Substitutions in a minibinder against an archaeal hemerythrin-like protein

A proline sits within a helix on the surface of the target, an archaeal hemerythrin-like domain-containing protein. Leucines and methionines lie nearby, along with a loop and many charged side chains. The starting binder, a 64-residue miniprotein, meets this site with two helices and the loop between them.

Target sequence: MSLVELTEEQKQEHRVIEEALNILDRISGRLENDRNVDPEIIRKTLDFLRTFADKCHHGKEQDLLFAALEIKGMSRKESPIGLLVREHEIARNYIQNMERALKDYKMGDETADKDIVQNACMYIELLRQHIDKEDDLLYPMAEKNLSNTEKKEILDAYDRFESEIIGEGVHERYHQMIEDLKTRIE

Starting binder sequence: MKYTEKEIKEFEEFAKKHGKGIKLVLKDMDVSKLPKTEGMSDNQKFFYGALRYFSENPDKIKLR

The predicted pose of the binder on its target:
Amino acid sequence: MSLVELTEEQKQEHRVIEEALNILDRISGRLENDRNVDPEIIRKTLDFLRTFADKCHHGKEQDLLFAALEIKGMSRKESPIGLLVREHEIARNYIQNMERALKDYKMGDETADKDIVQNACMYIELLRQHIDKEDDLLYPMAEKNLSNTEKKEILDAYDRFESEIIGEGVHERYHQMIEDLKTRIE
Amino acid sequence: MKYTEKEIKEFEEFAKKHGKGIKLVLKDMDVSKLPKTEGMSDNQKFFYGALRYFSENPDKIKLR
Repeated sequence: MSLVELTEEQKQEHRVIEEALNILDRISGRLENDRNVDPEIIRKTLDFLRTFADKCHHGKEQDLLFAALEIKGMSRKESPIGLLVREHEIARNYIQNMERALKDYKMGDETADKDIVQNACMYIELLRQHIDKEDDLLYPMAEKNLSNTEKKEILDAYDRFESEIIGEGVHERYHQMIEDLKTRIE
Repeated sequence: MKYTEKEIKEFEEFAKKHGKGIKLVLKDMDVSKLPKTEGMSDNQKFFYGALRYFSENPDKIKLR
């Protein structure tokens, strides 16, 4: 019987999210050095973080993966799951702050770039450590605690969740968008 | 906490692959709030035991 690897898809999504974190870091560096940054590059990066990372990736974790682990006895309140859920909420707030600051930046508000930089730095540091906790500890634990049948059910539910949240083919378009953004911000 | 020699060896082997994640979780988590493991599966008992062991013995986390 072949082994079902539930968390490999989530790890692969982490690699794309890390590329977006690198792009966000370069945006921050340019803003700190008073260089012009096309607001559309910032908007697309935040769109990726809002949709791909927050709504889809973290949504799949909270609604499907973590929910399954709770059924197996891992309380959200008394386990690392609770820590990770709180980190999703904090990360979402940083994205919201950057989105508001982008509006002001597009209107020429000189202090808006400082708000973008501050929230970007906090988001990057939070997300890099968050990803490490999941890749290196939570995901291995999930693989050990779920049966092959349960893993397959979760993988099928991921596909449905993705279709409902971001739509067919949109995952591939976000991958291409990240590659295009890397070129434009180099 | 009291762990057998076998349990300690298993915790330390686990940490060779997963020690970075253990360190990061323990940095951000209050281990006094971890649940009592009575009635949990063996894998869950191991998971919480490893977190408790390394909270008390952080220098024992040896990466591969």

All structures and binding effects here are model predictions, and experiments might show something different.

The first design combines D28H and Y48H. Asp28, on the binder's first helix, rests against the target's Leu83 and forms a salt bridge with Lys133, though it lies near the like charge of Glu87. Tyr48, on the second helix, touches the target's Ser79. In this variant, predicted recognition of the target is poorer than in the starting design. No reliable bound arrangement emerges. Losing the salt bridge may cost more than relief from Glu87 returns, but the smaller ring at position 48 could also be responsible.

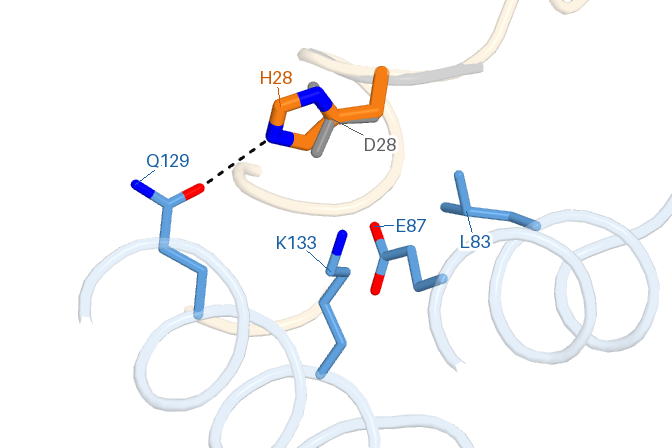
D28H beside the target's Leu83, Glu87 and Lys133, with the old side chain in gray, the new one in orange and target residues in blue. Only one of the repeated predictions is pictured each time, with dashes for its possible hydrogen bonds; the description keeps to bonds found in a majority of the models.

The next substitution is F47R. Phe47, on the binder's second helix, lies against the target's Met74, Pro80, Leu137 and Met141. Owing to F47R, the complex is predicted to weaken greatly, and the binder has no well-defined placement. A charged side chain pays heavily for leaving water, and this nonpolar patch probably offers arginine little in return.

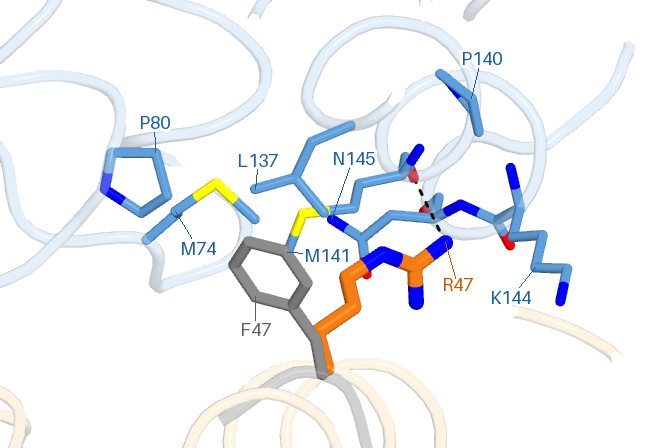
F47R among the target's Met74, Pro80, Leu137 and Met141.

Another design pairs K27S with M29N. The binder's Lys27 hydrogen-bonds to the target's Gln129, while Met29, in the loop after the first helix, covers Ser79 and Pro80. With both substitutions in place, predicted binding is much weaker than for the starting design, and the position of the binder becomes uncertain. Serine may be too short to reach Gln129 and asparagine too polar for the proline, but this design cannot separate the two effects.

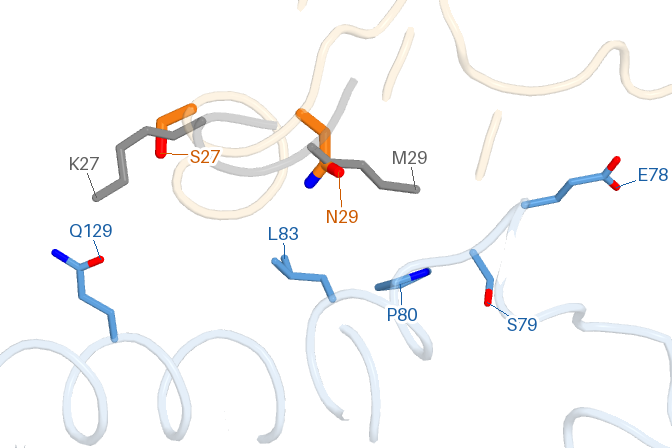
K27S and M29N near the target's Ser79, Pro80 and Gln129.

L24D and M40R come next. Leu24, on the binder's first helix, leans on the target's Gln129, Asp132 and Lys133, and Met40, in the loop, only grazes Gly73. Grafting the pair onto the starting design greatly improves its predicted grip on the target. Asp24 stays against Gln129 and Lys133 but brings a like charge near Asp132, and Arg40 still only brushes Gly73. Elsewhere, the binder's His18 gains a hydrogen bond to Asp136, and Phe47 shifts from Met74 and Pro80 toward Pro140 and Lys144. A polar residue may suit the surroundings of position 24 better than leucine, but the contacts do not clearly explain the gain or assign it to either substitution. Both are carried forward in the best design so far.

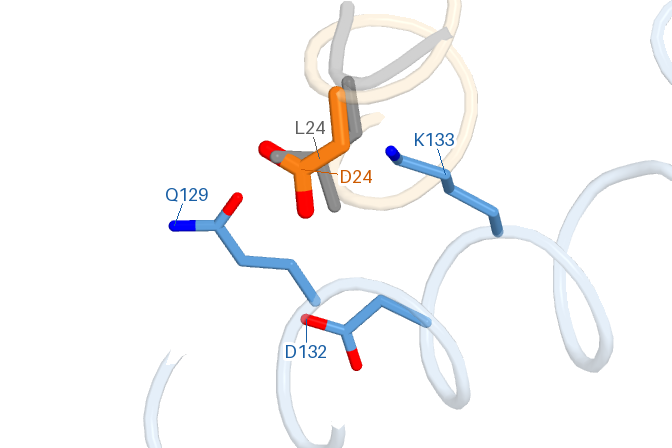
L24D beside the target's Gln129, Asp132 and Lys133.

The following design carries F47A and Y48F. The binder's Phe47 now rests on the target's Pro140, Met141 and Lys144, and Tyr48 still meets Ser79. If these substitutions are introduced, binding is expected to weaken sharply. The prediction yields no trustworthy complex. Alanine removes a whole ring, whereas Y48F removes only a hydroxyl, so position 47 is the likelier cause. Together with the arginine result, this suggests a need for nonpolar bulk there.

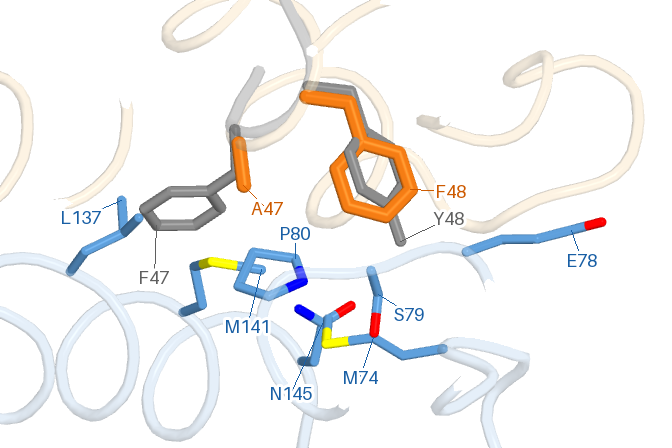
F47A and Y48F with the target's Ser79, Pro80, Leu137 and Met141.

G21A adds a single methyl group to the binder's first helix, where the backbone of Gly21 hydrogen-bonds to the target's Asp136. The G21A variant is predicted to be a far weaker binder than the best design so far, with no dependable position on the target. Alanine usually stabilizes a helix better than glycine does, so the likely problem is space: the backbone seems to approach the target too closely to admit a side chain.

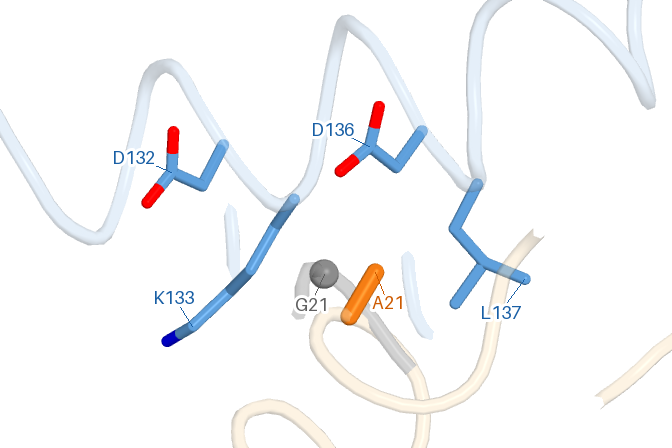
G21A near the target's Asp132, Lys133, Asp136 and Leu137.

V25F is then combined with N43E. Val25, on the binder's first helix, nestles among the target's Pro80, Lys133 and Leu137. Asn43, on the second, lies against Lys144 and hydrogen-bonds to its backbone. In this variant, predicted recognition is poorer than in the best design so far. Phe25 keeps the valine's partners and also reaches Leu83 and Leu84, while Glu43 stays against Lys144 without the hydrogen bond. The binder's Gln44 gains a bond to Asn145, but Met29 leaves Pro80 and Tyr48 leaves Ser79. The larger ring may displace its neighbors, or the lost backbone bond may outweigh the added packing.

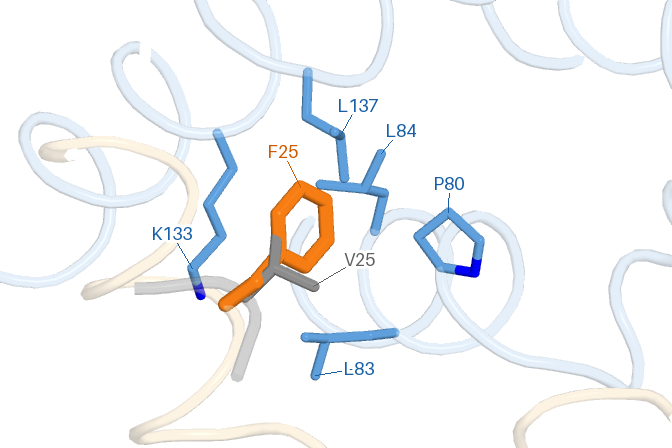
V25F among the target's Pro80, Leu83, Leu84, Lys133 and Leu137.

M29N now appears alone, replacing the binder methionine that covers the target's Ser79 and Pro80. Owing to this substitution, the modelled complex weakens severely and has no settled arrangement. It could therefore account for the earlier loss with K27S, although the background has since changed. A long, flexible, nonpolar side chain can mold itself to a proline ring, which a short amide probably cannot do.

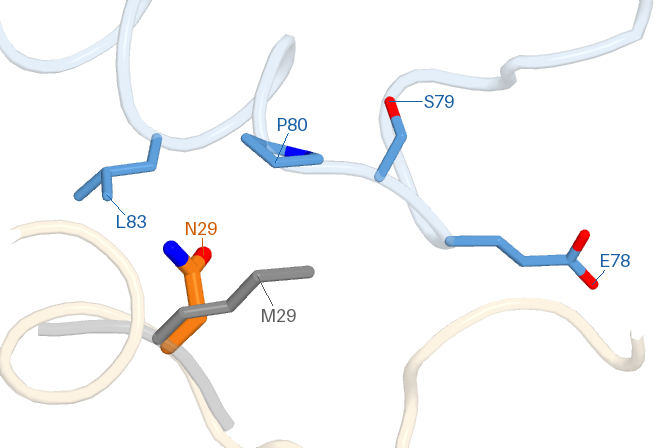
M29N, laid onto the earlier design's pose, near the target's Glu78, Ser79, Pro80 and Leu83.

N43S likewise stands alone, shortening the binder residue that hydrogen-bonds to the backbone of the target's Lys144. With N43S in place, predicted binding is much weaker than for the best design so far. Ser43 still touches Lys144 but bonds to Asn145 instead. Several distant contacts also disappear: the binder's Phe14 leaves Leu137, Val25 leaves Pro80 and Tyr48 leaves Ser79. Both glutamate and serine give up the same backbone bond, which suggests that asparagine helps set how the whole binder sits.

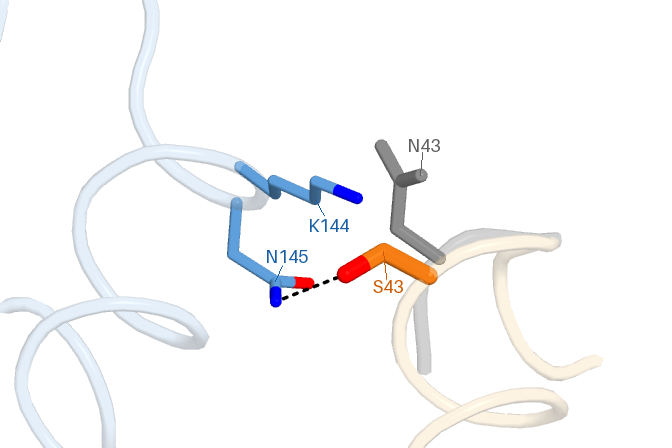
N43S beside the target's Lys144 and Asn145.

H18N and D24K both alter the binder's first helix. His18 lies against the target's Asp136 and hydrogen-bonds to it, including its backbone. Asp24 touches Gln129 and Lys133, close to the negative charge of Asp132. Grafting these substitutions onto the best design so far improves its predicted grip. Asn18 keeps the backbone bond, and Lys24 lies along Gln129, Asp132 and Lys133, forming a salt bridge with Asp132. The binder's Lys27 loses its bond to Gln129. Turning repulsion into attraction is a plausible reason for the gain, though H18N may contribute. Both substitutions join the best design so far.

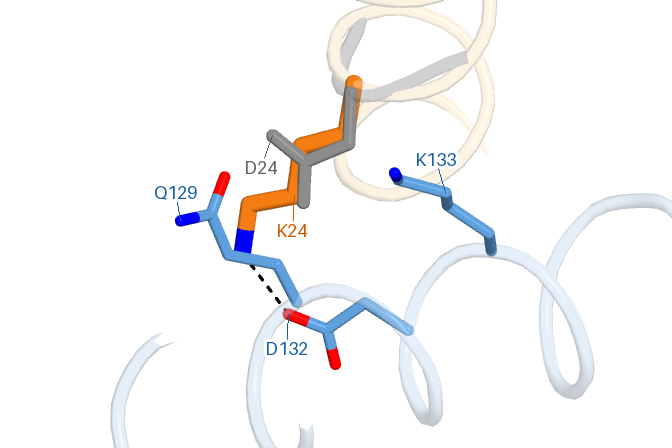
D24K beside the target's Gln129, Asp132 and Lys133.

G21H and V25I enlarge residues one helical turn apart in the binder. Gly21 bonds through its backbone to the target's Asp136, and Val25 touches Pro80, Lys133 and Leu137. If both are introduced, binding is predicted to fall steeply. The binder finds no convincing placement. Since even alanine is poorly tolerated at position 21, crowding by histidine is the likeliest explanation, and little can be concluded about isoleucine.

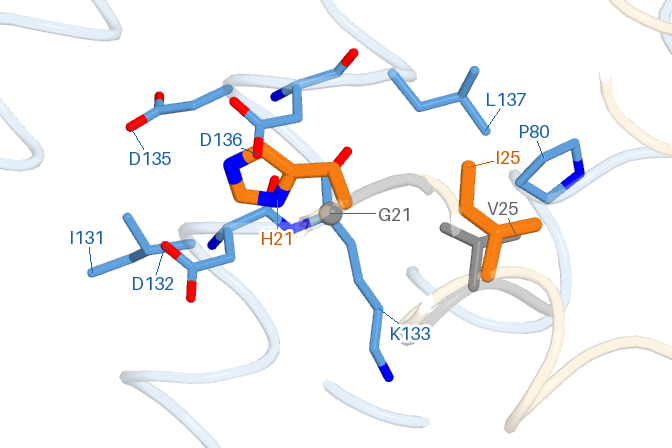
G21H and V25I, laid onto the earlier design's pose, near the target's Pro80, Lys133, Asp136 and Leu137.

The next design joins F14W and Q44L. The binder's Phe14 rests on the target's Leu137 and Pro140, while Gln44 touches Met74 and makes hydrogen bonds with the Lys72 backbone and with Asn145. This variant is predicted to be a much weaker binder than the best design so far. Trp14 touches only Leu137, and Leu44 lies against Met74 and Asn145 without hydrogen bonds. Leucine has no amide to offer the target's backbone, and tryptophan may fit poorly, so either could explain the drop.

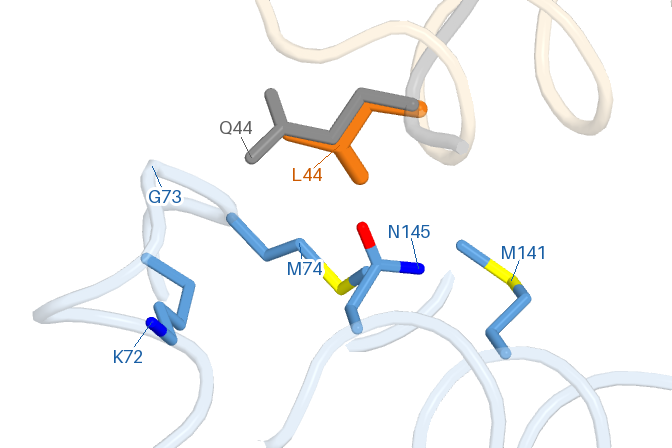
Q44L near the target's Lys72, Met74 and Asn145.

N18Y is paired with I61L. The binder's Asn18 touches the target's Asp136 and bonds to its backbone, whereas Ile61, near the binder's C-terminus, has no lasting contact with the target. In this variant, predicted recognition is far poorer than in the best design so far. Tyr18 lies against Asp136 and Pro140 but makes no hydrogen bond, and Gly21 also loses its bond to Asp136. Leu61 remains out of contact. The bulky ring may pry the helix away, although an effect of I61L on the fold cannot be excluded.

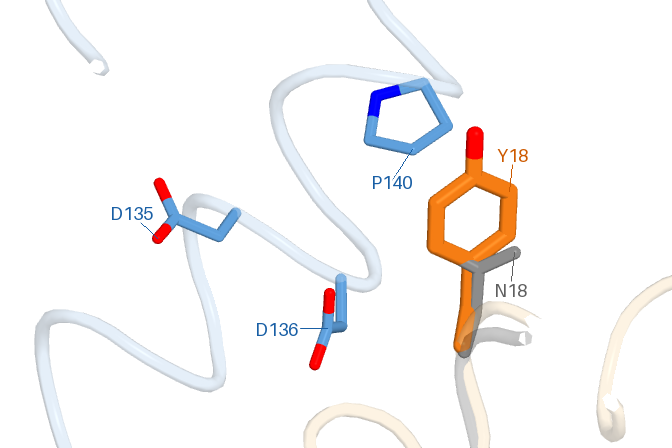
N18Y beside the target's Asp135, Asp136 and Pro140.

K20Y and D28N each remove a charge from the binder's first helix. Lys20 forms a salt bridge with the target's Asp132, and Asp28 forms one with Lys133 while sitting near Leu83 and Glu87. Owing to these substitutions, the complex is expected to weaken greatly. Its geometry is left unresolved. The lost salt bridges are the probable cause, and both designs that replace Asp28 fare poorly, though neither isolates it.

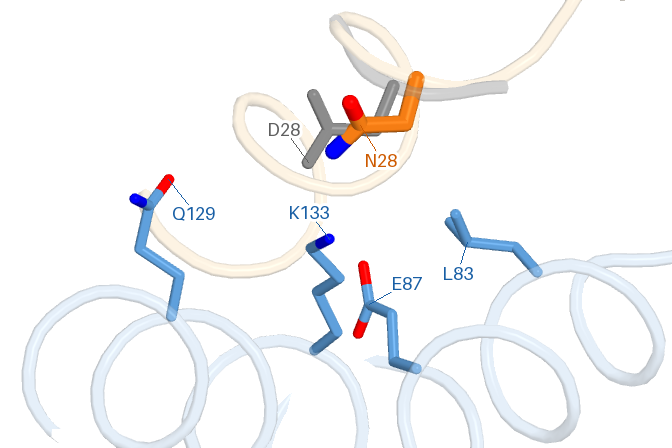
D28N, laid onto the earlier design's pose, near the target's Leu83, Glu87 and Lys133.

A50M lengthens a residue on the binder's second helix, Ala50, which makes no consistent contact with the target. With A50M in place, predicted binding is stronger than for the best design so far. Met50 just reaches the target's Leu137, which the binder's Phe14 no longer touches. Methionine may fill space beside the nonpolar patch or steady the binder's own packing, but so faint a contact does not explain the gain by itself. The substitution is kept.

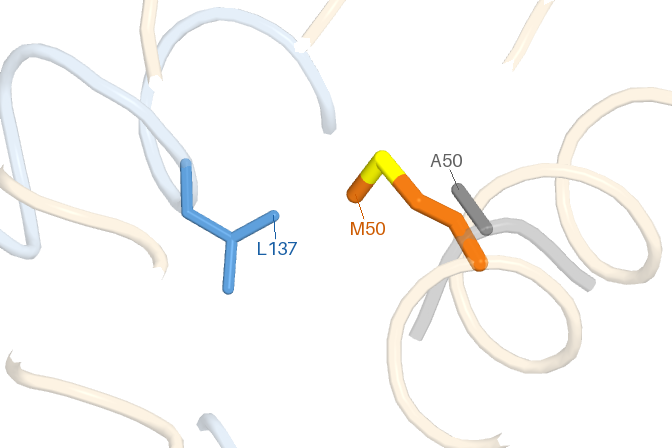
A50M near the target's Leu137.

This design is the best overall. It differs from the start by H18N, L24K, M40R and A50M, and its predicted binding is far stronger, with a confidently modelled interface. Here the binder's Arg40 forms a salt bridge with the target's Glu78 and a hydrogen bond to the Gly73 backbone, while Met29 touches Ser79 but no longer Pro80.

Final binder sequence: MKYTEKEIKEFEEFAKKNGKGIKKVLKDMDVSKLPKTEGRSDNQKFFYGMLRYFSENPDKIKLR

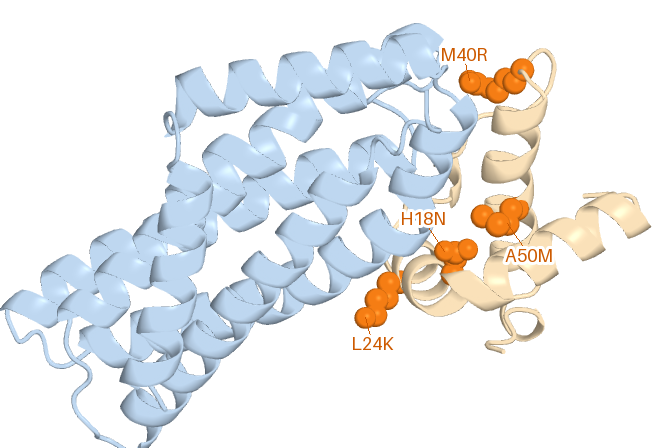
The whole final complex, with the target in pale blue, the binder in pale orange and side chains that differ from the start as orange spheres.

The predictions favor nonpolar side chains over the target's Pro80, Leu137, Pro140 and Met141, supplied by the binder's Phe47 with Phe14, Val25 and Leu51, and methionine at positions 29 and 50. Around this center they favor complementary charges: lysines at binder positions 20 and 24 for the target's Asp132, aspartate at 28 for Lys133 and perhaps arginine at 40 for Glu78. They also favor glycine at 21, close against the target's Asp136, and amides at 43 and probably 44 to bond with the backbone of Lys144 and Lys72. The changes to avoid are a side chain at binder position 21, a charge at 47, a short polar residue at 29 and loss of Asn43. On less direct evidence, the same goes for shrinking Phe47, placing a bulky ring at 18 and giving up the salt bridges.